Biochemist: The target is the U6 snRNA-associated Sm-like protein LSm4 from flowering plants: MLPLSLLKTAQGHPMLVELKNGETYNGHLVNCDTWMNIHLREVICTSKDGDKFWRMPECYIRGNTIKYLRVPDEVIDKVQEETSKSRSGLS

The starting nanobody, numbered sequentially, is: QVQLQESGGGLVAAGGSLRLSCAASGNISSFTSMGWYRQAPGKERELVASIYGNTYTDYADSVKGRFTISRDNAKNTVYLAMASLKPEDTAVYYCAALKVEVRRVPGFQIGISDYWGQGTQVTVSS

Predicted structure:
């Protein structure tokens, strides 16, 4: 499974983005591209020490600043369902 | 240990064509994405074209219809065919690649590593 297909399935779902600088962004995935640039809405950014946070209506995060992305378990189940159905029809 | 080597840059008249090549070496067969960025003097590096997997391509609006990215899987080489070149296409062109790793944790964890070549100069004379 290609990572972009996973991320496209995650659209509209919560996402945590941990940056290389230690900041974290929690929001809902609006869109992404093949370089893992991420557009989030309804965002809470937390400092690396966890002692400060900001609210933003949306933000764009460049893929090369990202250490890790995390998506919730419900996205896993949705990807598995779509993969099983697509194998019988191939998309 | 991944190495990317660009070639094919040079000087060309406006309206002309060039083809850039990016050869990957080492253990590169697992790259998820490869593509081209460019940086003109005094400007930020910008994405020009990318290929994701074998067939999914994306382009900057400024080059759509003029540039074509392609990949030769047997050679692990990515090409950028540039046509109808304009003076504003003048830049150092960088080959770039992503290795994207997906891990099953509570949810998914998606790790990102990027790799870059040294750059090749493209100069379009007016």
């Amino acid at each position: 499974m290609l990572p972009l297909s996973l991320l496209k399935t995650a659209q509209g779902h919560p996402m945590l983005v941990e940056l290389k600088n230690g900041e974290t962004y929690n929001g809902h995935l609006v869109n992404c591209d093949t370089w893992m640039n991420i557009h989030l809405r309804e965002v809470i950014c937390t400092s690396k020490d966890g002692d400060k946070f900001w609210r933003m209506p949306e933000c764009y995060i460049r893929g090369n600043t990202i250490k890790y992305l995390r998506v919730p378990d419900e996205v896993i189940d949705k990807v598995q369902e779509e993969t099983s159905k697509s194998r019988s029809g191939l998309s | 240990q991944v190495q990317l080597q660009e070639s094919g840059g040079g000087l060309v008249a406006a309206g002309g064509s060039l083809r850039l090549s990016c050869a990957a070496s080492g253990n590169i067969s697992s790259f998820t994405s490869m593509g081209w960025y460019r940086q003109a003097p005094g400007k930020e590096r910008e994405l020009v074209a990318s290929i994701y997997g074998n067939t999914y391509t994306d382009y900057a609006d400024s080059v759509k219809g003029r540039f074509t990215i392609s990949r030769d899987n047997a050679k692990n080489t990515v090409y950028l065919a540039m046509a109808s070149l304009k003076p504003e296409d003048t830049a150092v062109y960088y080959c770039a690649a992503l290795k994207v790793e997906v891990r099953r944790v509570p949810g998914f964890q998606i790790g990102i590593s990027d790799y870059w070549g040294q750059g090749t100069q493209v100069t379009v004379s007016s």

Structural biologist: Nothing here is measured; all structures and effects on binding are computed predictions.

Biochemist: The first round is D114->Y, in the binder's CDR3, where the aspartate rests against target N64. What happens?

Structural biologist: The swap is predicted to stabilize the complex greatly and is carried forward. Tyrosine keeps N64, reaches target W35 and G63, and hydrogen-bonds to the W35 backbone. Binder I112 also gains target L69. The ring probably covers surface that a short, charged side chain cannot.

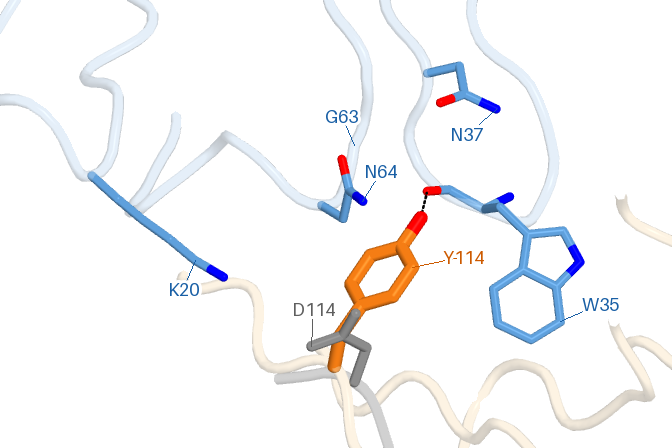
Binder D114->Y near target W35, G63 and N64, with the old side chain gray, the new one orange and target residues blue. Only one of the repeated predictions is pictured each time, with dashes for its possible hydrogen bonds; the text follows the consensus of the predictions, so the two can differ.

Biochemist: What about G53->D in CDR2? The glycine has no lasting contact with the target.

Structural biologist: Predicted binding is essentially unchanged, so glycine stays. The aspartate meets target L2, and binder V102 meets target M1, but these contacts at the target's N-terminus seem to add little.

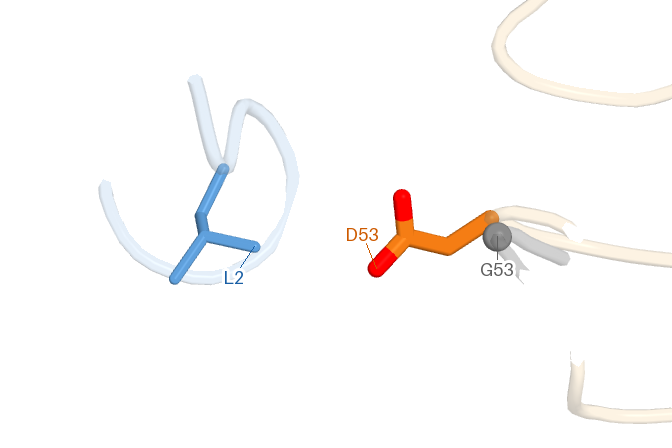
Binder G53->D beside target L2.

Biochemist: Next is G107->N/F108->L in CDR3. G107's backbone hydrogen-bonds to target D73. F108 lies against target L6, V71, V75 and I76, and pairs backbones with V71.

Structural biologist: The pair is predicted to be neutral and is not kept. Asparagine only grazes target R70, V71 and D73. Leucine loses V75 but retains the other contacts, suggesting that this hydrophobic patch doesn't require a ring.

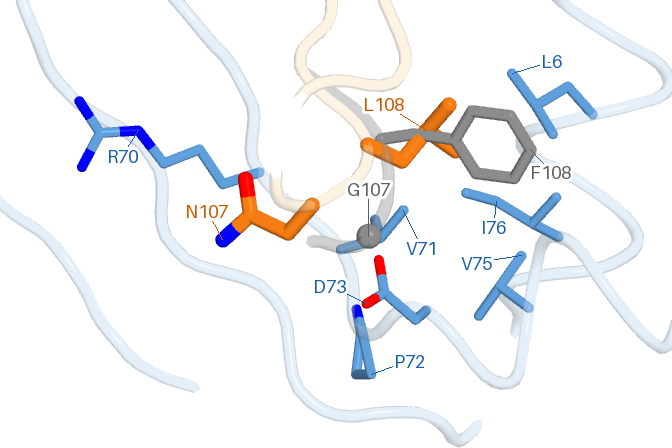
Binder G107->N/F108->L with target L6, R70, V71, D73, V75 and I76.

Biochemist: And F108->M alone, on that same patch?

Structural biologist: Predicted stability hardly moves, so F108 remains. Methionine touches target L6 and I76 and preserves the backbone bond to V71, which apparently suffices.

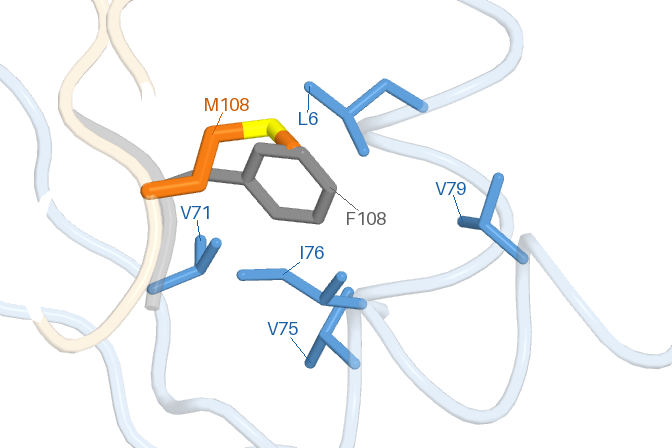
Binder F108->M near target L6, V71, V75 and I76.

Biochemist: In CDR1, binder G35 just brushes target W35. What does G35->Y do?

Structural biologist: It is predicted to destabilize the complex severely and is dropped. No reliable binding arrangement emerges, so I can't describe new contacts. Glycine may leave space that the target's tryptophan needs.

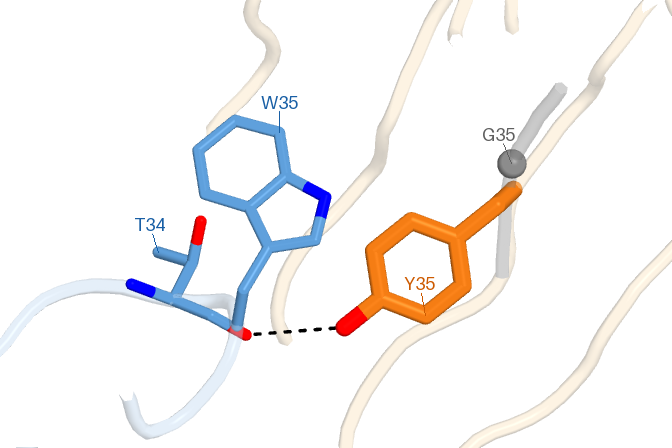
Binder G35->Y with target T34 and W35.

Biochemist: L98 in CDR3 also lies against target W35. How does L98->I fare?

Structural biologist: That variant is a poorer predicted binder, so leucine stays. Isoleucine still touches W35, and the contacts don't explain the loss. Branching nearer the backbone may fit less well.

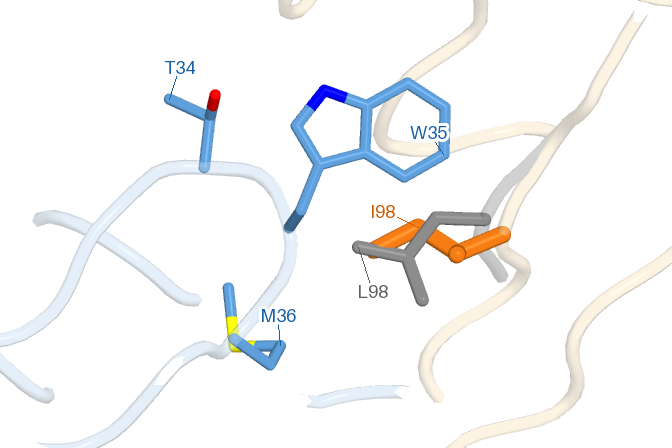
Binder L98->I near target T34, W35 and M36.

Biochemist: Now G35->L/I112->F. Besides the glycine skimming target W35, this replaces a CDR3 isoleucine that touches target M36, I66 and L69 and pairs backbones with K67.

Structural biologist: Together they are predicted to destabilize the complex greatly, and both are discarded. The binder's placement is too uncertain to read contacts. Crowding at binder position 35 would fit the tyrosine result, but F112 could also contribute.

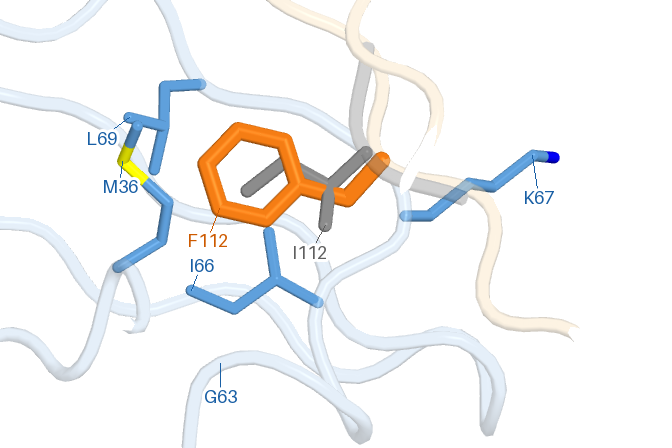
Binder I112->F near target M36, I66, K67 and L69.

Biochemist: What about Y114->M? The tyrosine contacts target W35, G63 and N64 and bonds to the W35 backbone.

Structural biologist: Methionine makes a poorer predicted binder, so Y114 stays. It still reaches W35 and N64, and binder L98 gains target M36, but G63 and the hydrogen bond are lost. Hydrophobic bulk alone seems insufficient.

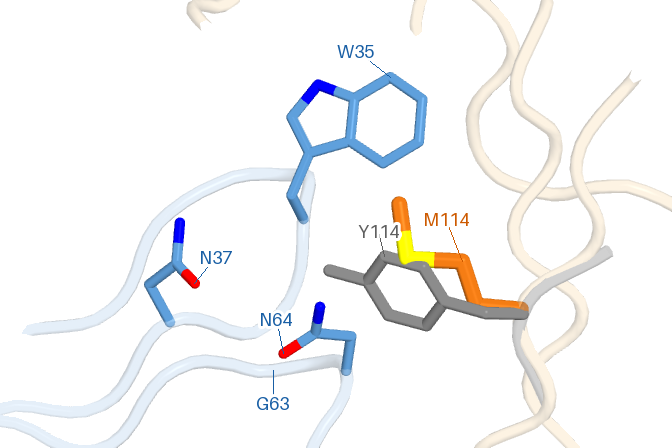
Binder Y114->M with target W35, G63 and N64.

Biochemist: Then Q109->R/Y114->D, replacing that tyrosine along with a CDR3 glutamine lying against target Y68 and R70?

Structural biologist: This is a much poorer predicted binder than the best design so far and is set aside. Arginine keeps Y68 but brings positive charge close to R70. Aspartate touches N64 and forms a salt bridge with target K20, yet loses W35 and G63. The first round suggests that losing tyrosine is costly by itself; repulsion may add to it.

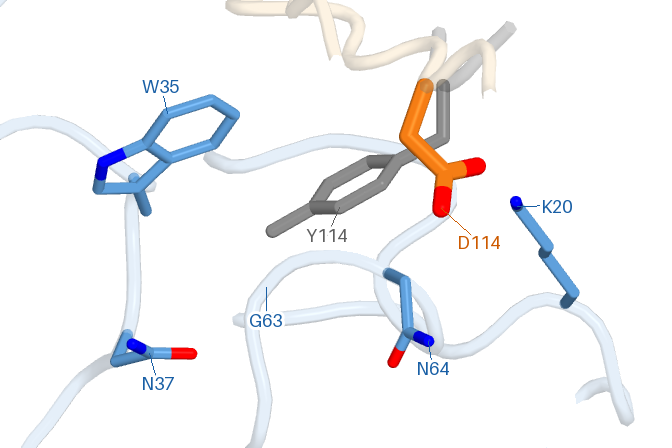
Binder Y114->D near target K20, W35, G63 and N64.

Biochemist: Next comes S33->T/F108->V. S33, in CDR1, bonds to the backbone of target T34 and touches W35. F108 covers the patch from target L6, V71, V75 and I76.

Structural biologist: The pair is predicted to stabilize the complex, and both swaps join Y114. Threonine keeps serine's interactions and adds close contact with T34, plausibly through its extra methyl. Valine gives up L6 and V75 but holds I76 and V71, backbone bond included. Binder Q109 also hydrogen-bonds to target R70. Neither swap can be credited alone.

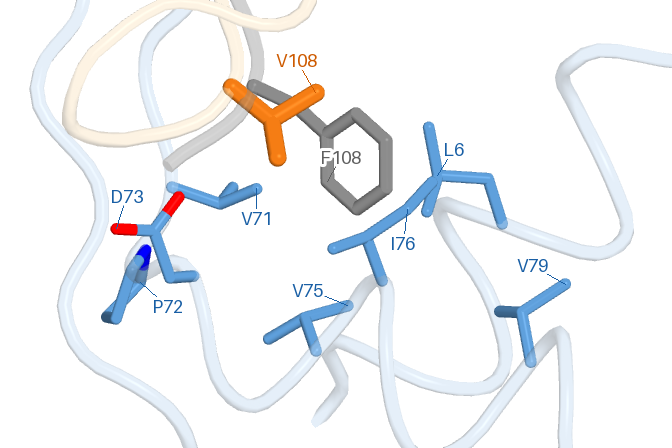
Binder F108->V with target L6, V71, V75 and I76.

Biochemist: How about Y52->R/Y114->F? Y52, in CDR2, contacts target L2, L4 and T34 and bonds to the L4 backbone, while Y114 bonds to the W35 backbone.

Structural biologist: The result is a far poorer predicted binder, so both tyrosines stay. Arginine loses L2 and the bond to L4. Phenylalanine keeps the ring contacts but has no hydroxyl to bond with. Binder T32 also loses target P3, though binder S50 gains a bond to target W35. Either swap, or both, could be responsible.

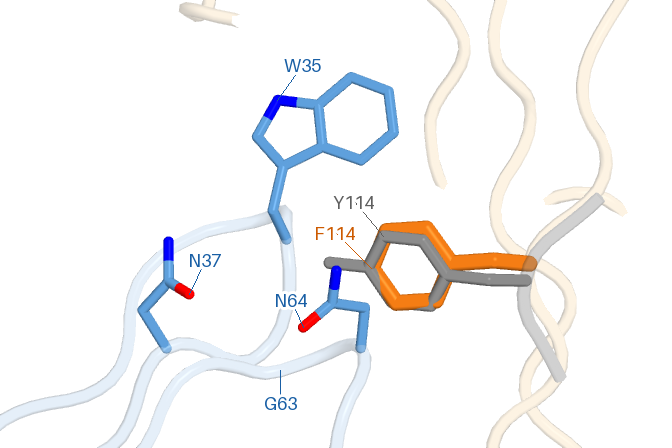
Binder Y114->F beside target W35, G63 and N64.

Biochemist: And Y56->G/V108->H? Y56, in CDR2, rests on target T34; V108 touches target V71 and I76 and pairs backbones with V71.

Structural biologist: These are predicted to destabilize the complex and are not retained. Glycine makes no persistent contact. Histidine touches I76 and bonds to target D73 but loses V71. Binder V102 also loses target L6, and Q109 its bond to R70. A polar ring may suit this patch badly, though removing Y56 could matter too.

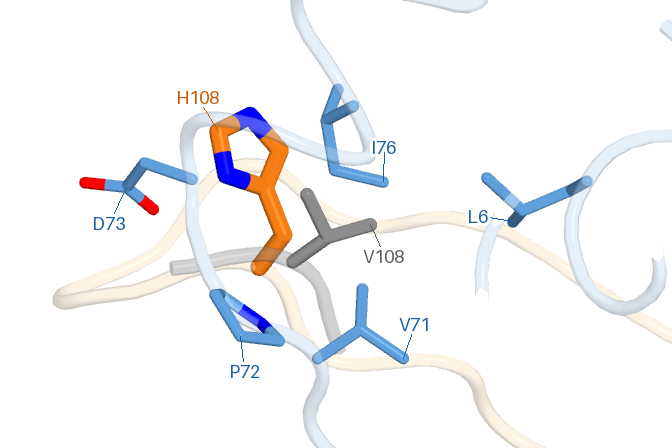
Binder V108->H near target V71, D73 and I76.

Biochemist: What of S30->I/Q109->Y? S30, in CDR1, has no regular target contact. Q109 lies against target Y68 and bonds to R70.

Structural biologist: This is a better predicted binder and becomes the best design so far. I30 still makes no regular contact, while Y109 keeps Y68 without the R70 bond. Elsewhere, binder R104 gains a salt bridge with target D77, and the backbone of binder P106 bonds to R70. CDR3 may settle more favorably, but the swaps' shares can't be separated.

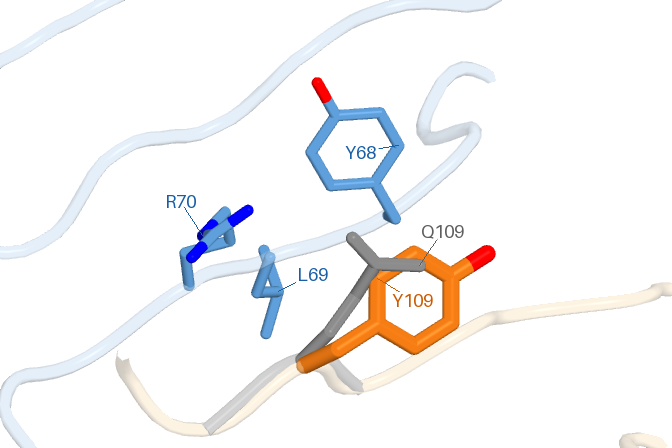
Binder Q109->Y with target Y68, L69 and R70.

Biochemist: T33 touches target T34 and W35 and bonds to the T34 backbone. What does T33->W do?

Structural biologist: It is predicted to destabilize the complex sharply, so threonine stays. The binder has no dependable placement. Tryptophan lacks the hydroxyl shared by serine and threonine and is probably too large here.

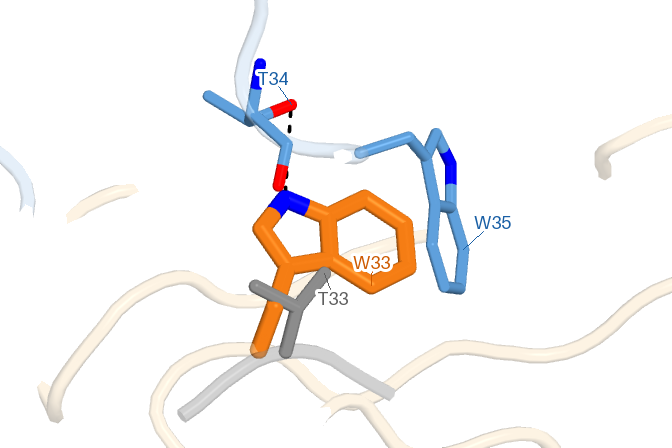
Binder T33->W near target T34 and W35.

Biochemist: And V108->L, where valine meets target V71 and I76?

Structural biologist: Predicted binding is about level, and valine remains. Leucine adds target L6 and keeps the V71 backbone bond, while binder R104 loses its bridge to target D77. The position seems to accept several hydrophobic shapes.

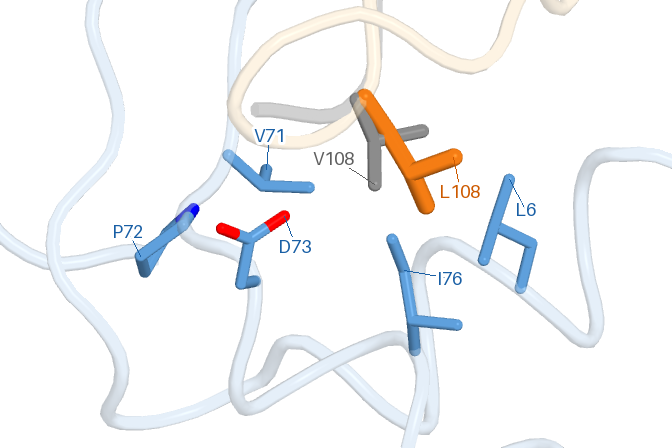
Binder V108->L with target L6, V71 and I76.

Biochemist: Y56 now only grazes target T34. How does Y56->W fare?

Structural biologist: It is predicted to leave stability much the same and is not adopted. Tryptophan also just skims T34, so a larger ring seems to find nothing more at this edge.

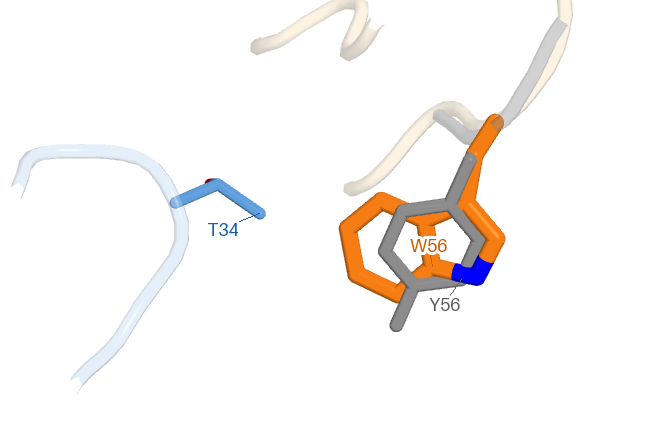
Binder Y56->W beside target T34.

Biochemist: What about Y114->N, replacing the ring that meets target W35, G63 and N64?

Structural biologist: Asparagine gives a poorer predicted binder, so tyrosine stays. Only the N64 contact survives. Like aspartate, it is probably too short to reach W35.

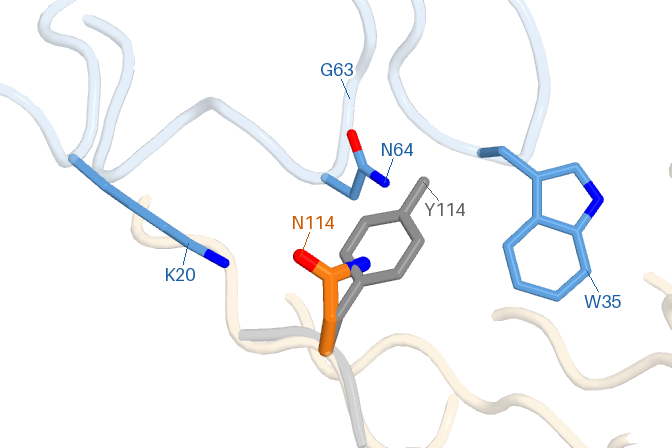
Binder Y114->N near target W35, G63 and N64.

Biochemist: Which design is best overall?

Structural biologist: The one carrying S30->I/S33->T/F108->V/Q109->Y/D114->Y. It is a far better predicted binder than the start, with a confidently modelled interface: QVQLQESGGGLVAAGGSLRLSCAASGNISIFTTMGWYRQAPGKERELVASIYGNTYTDYADSVKGRFTISRDNAKNTVYLAMASLKPEDTAVYYCAALKVEVRRVPGVYIGISYYWGQGTQVTVSS

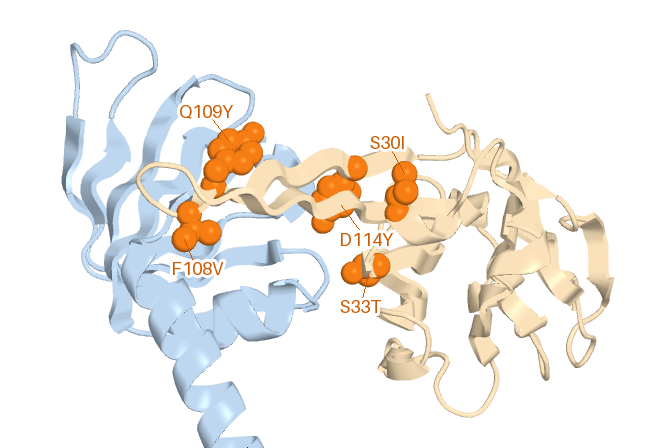
The final complex, with the target pale blue, the binder pale orange and side chains that differ from the start as orange spheres.

Biochemist: So what does this target want from a binder?

Structural biologist: The predictions favor a close fit around target W35, supplied by binder T33, Y37, L47, S50, A96, L98 and Y114. Tyrosine at 114 has the clearest support, probably because it combines a ring with a hydrogen bond. They also favor a small hydroxyl side chain at 33, glycine at 35 and leucine at 98.

Along target K67 to V71, the modelled CDR3 pairs backbones through binder V108, I110 and I112, whose hydrophobic side chains cover the nearby surface. Position 108 tolerates several hydrophobic residues. Binder Y109 meets target Y68, R104 bridges to D73 and D77, and Y52 holds L2 and L4, though none of these was changed alone.

The predictions disfavor bulk at binder positions 33 and 35, and short polar residues at 114. Arginine at 52 or 109 and histidine at 108 are suspect, but appear only in paired swaps. Larger side chains at 53 and 56 bring no predicted gain.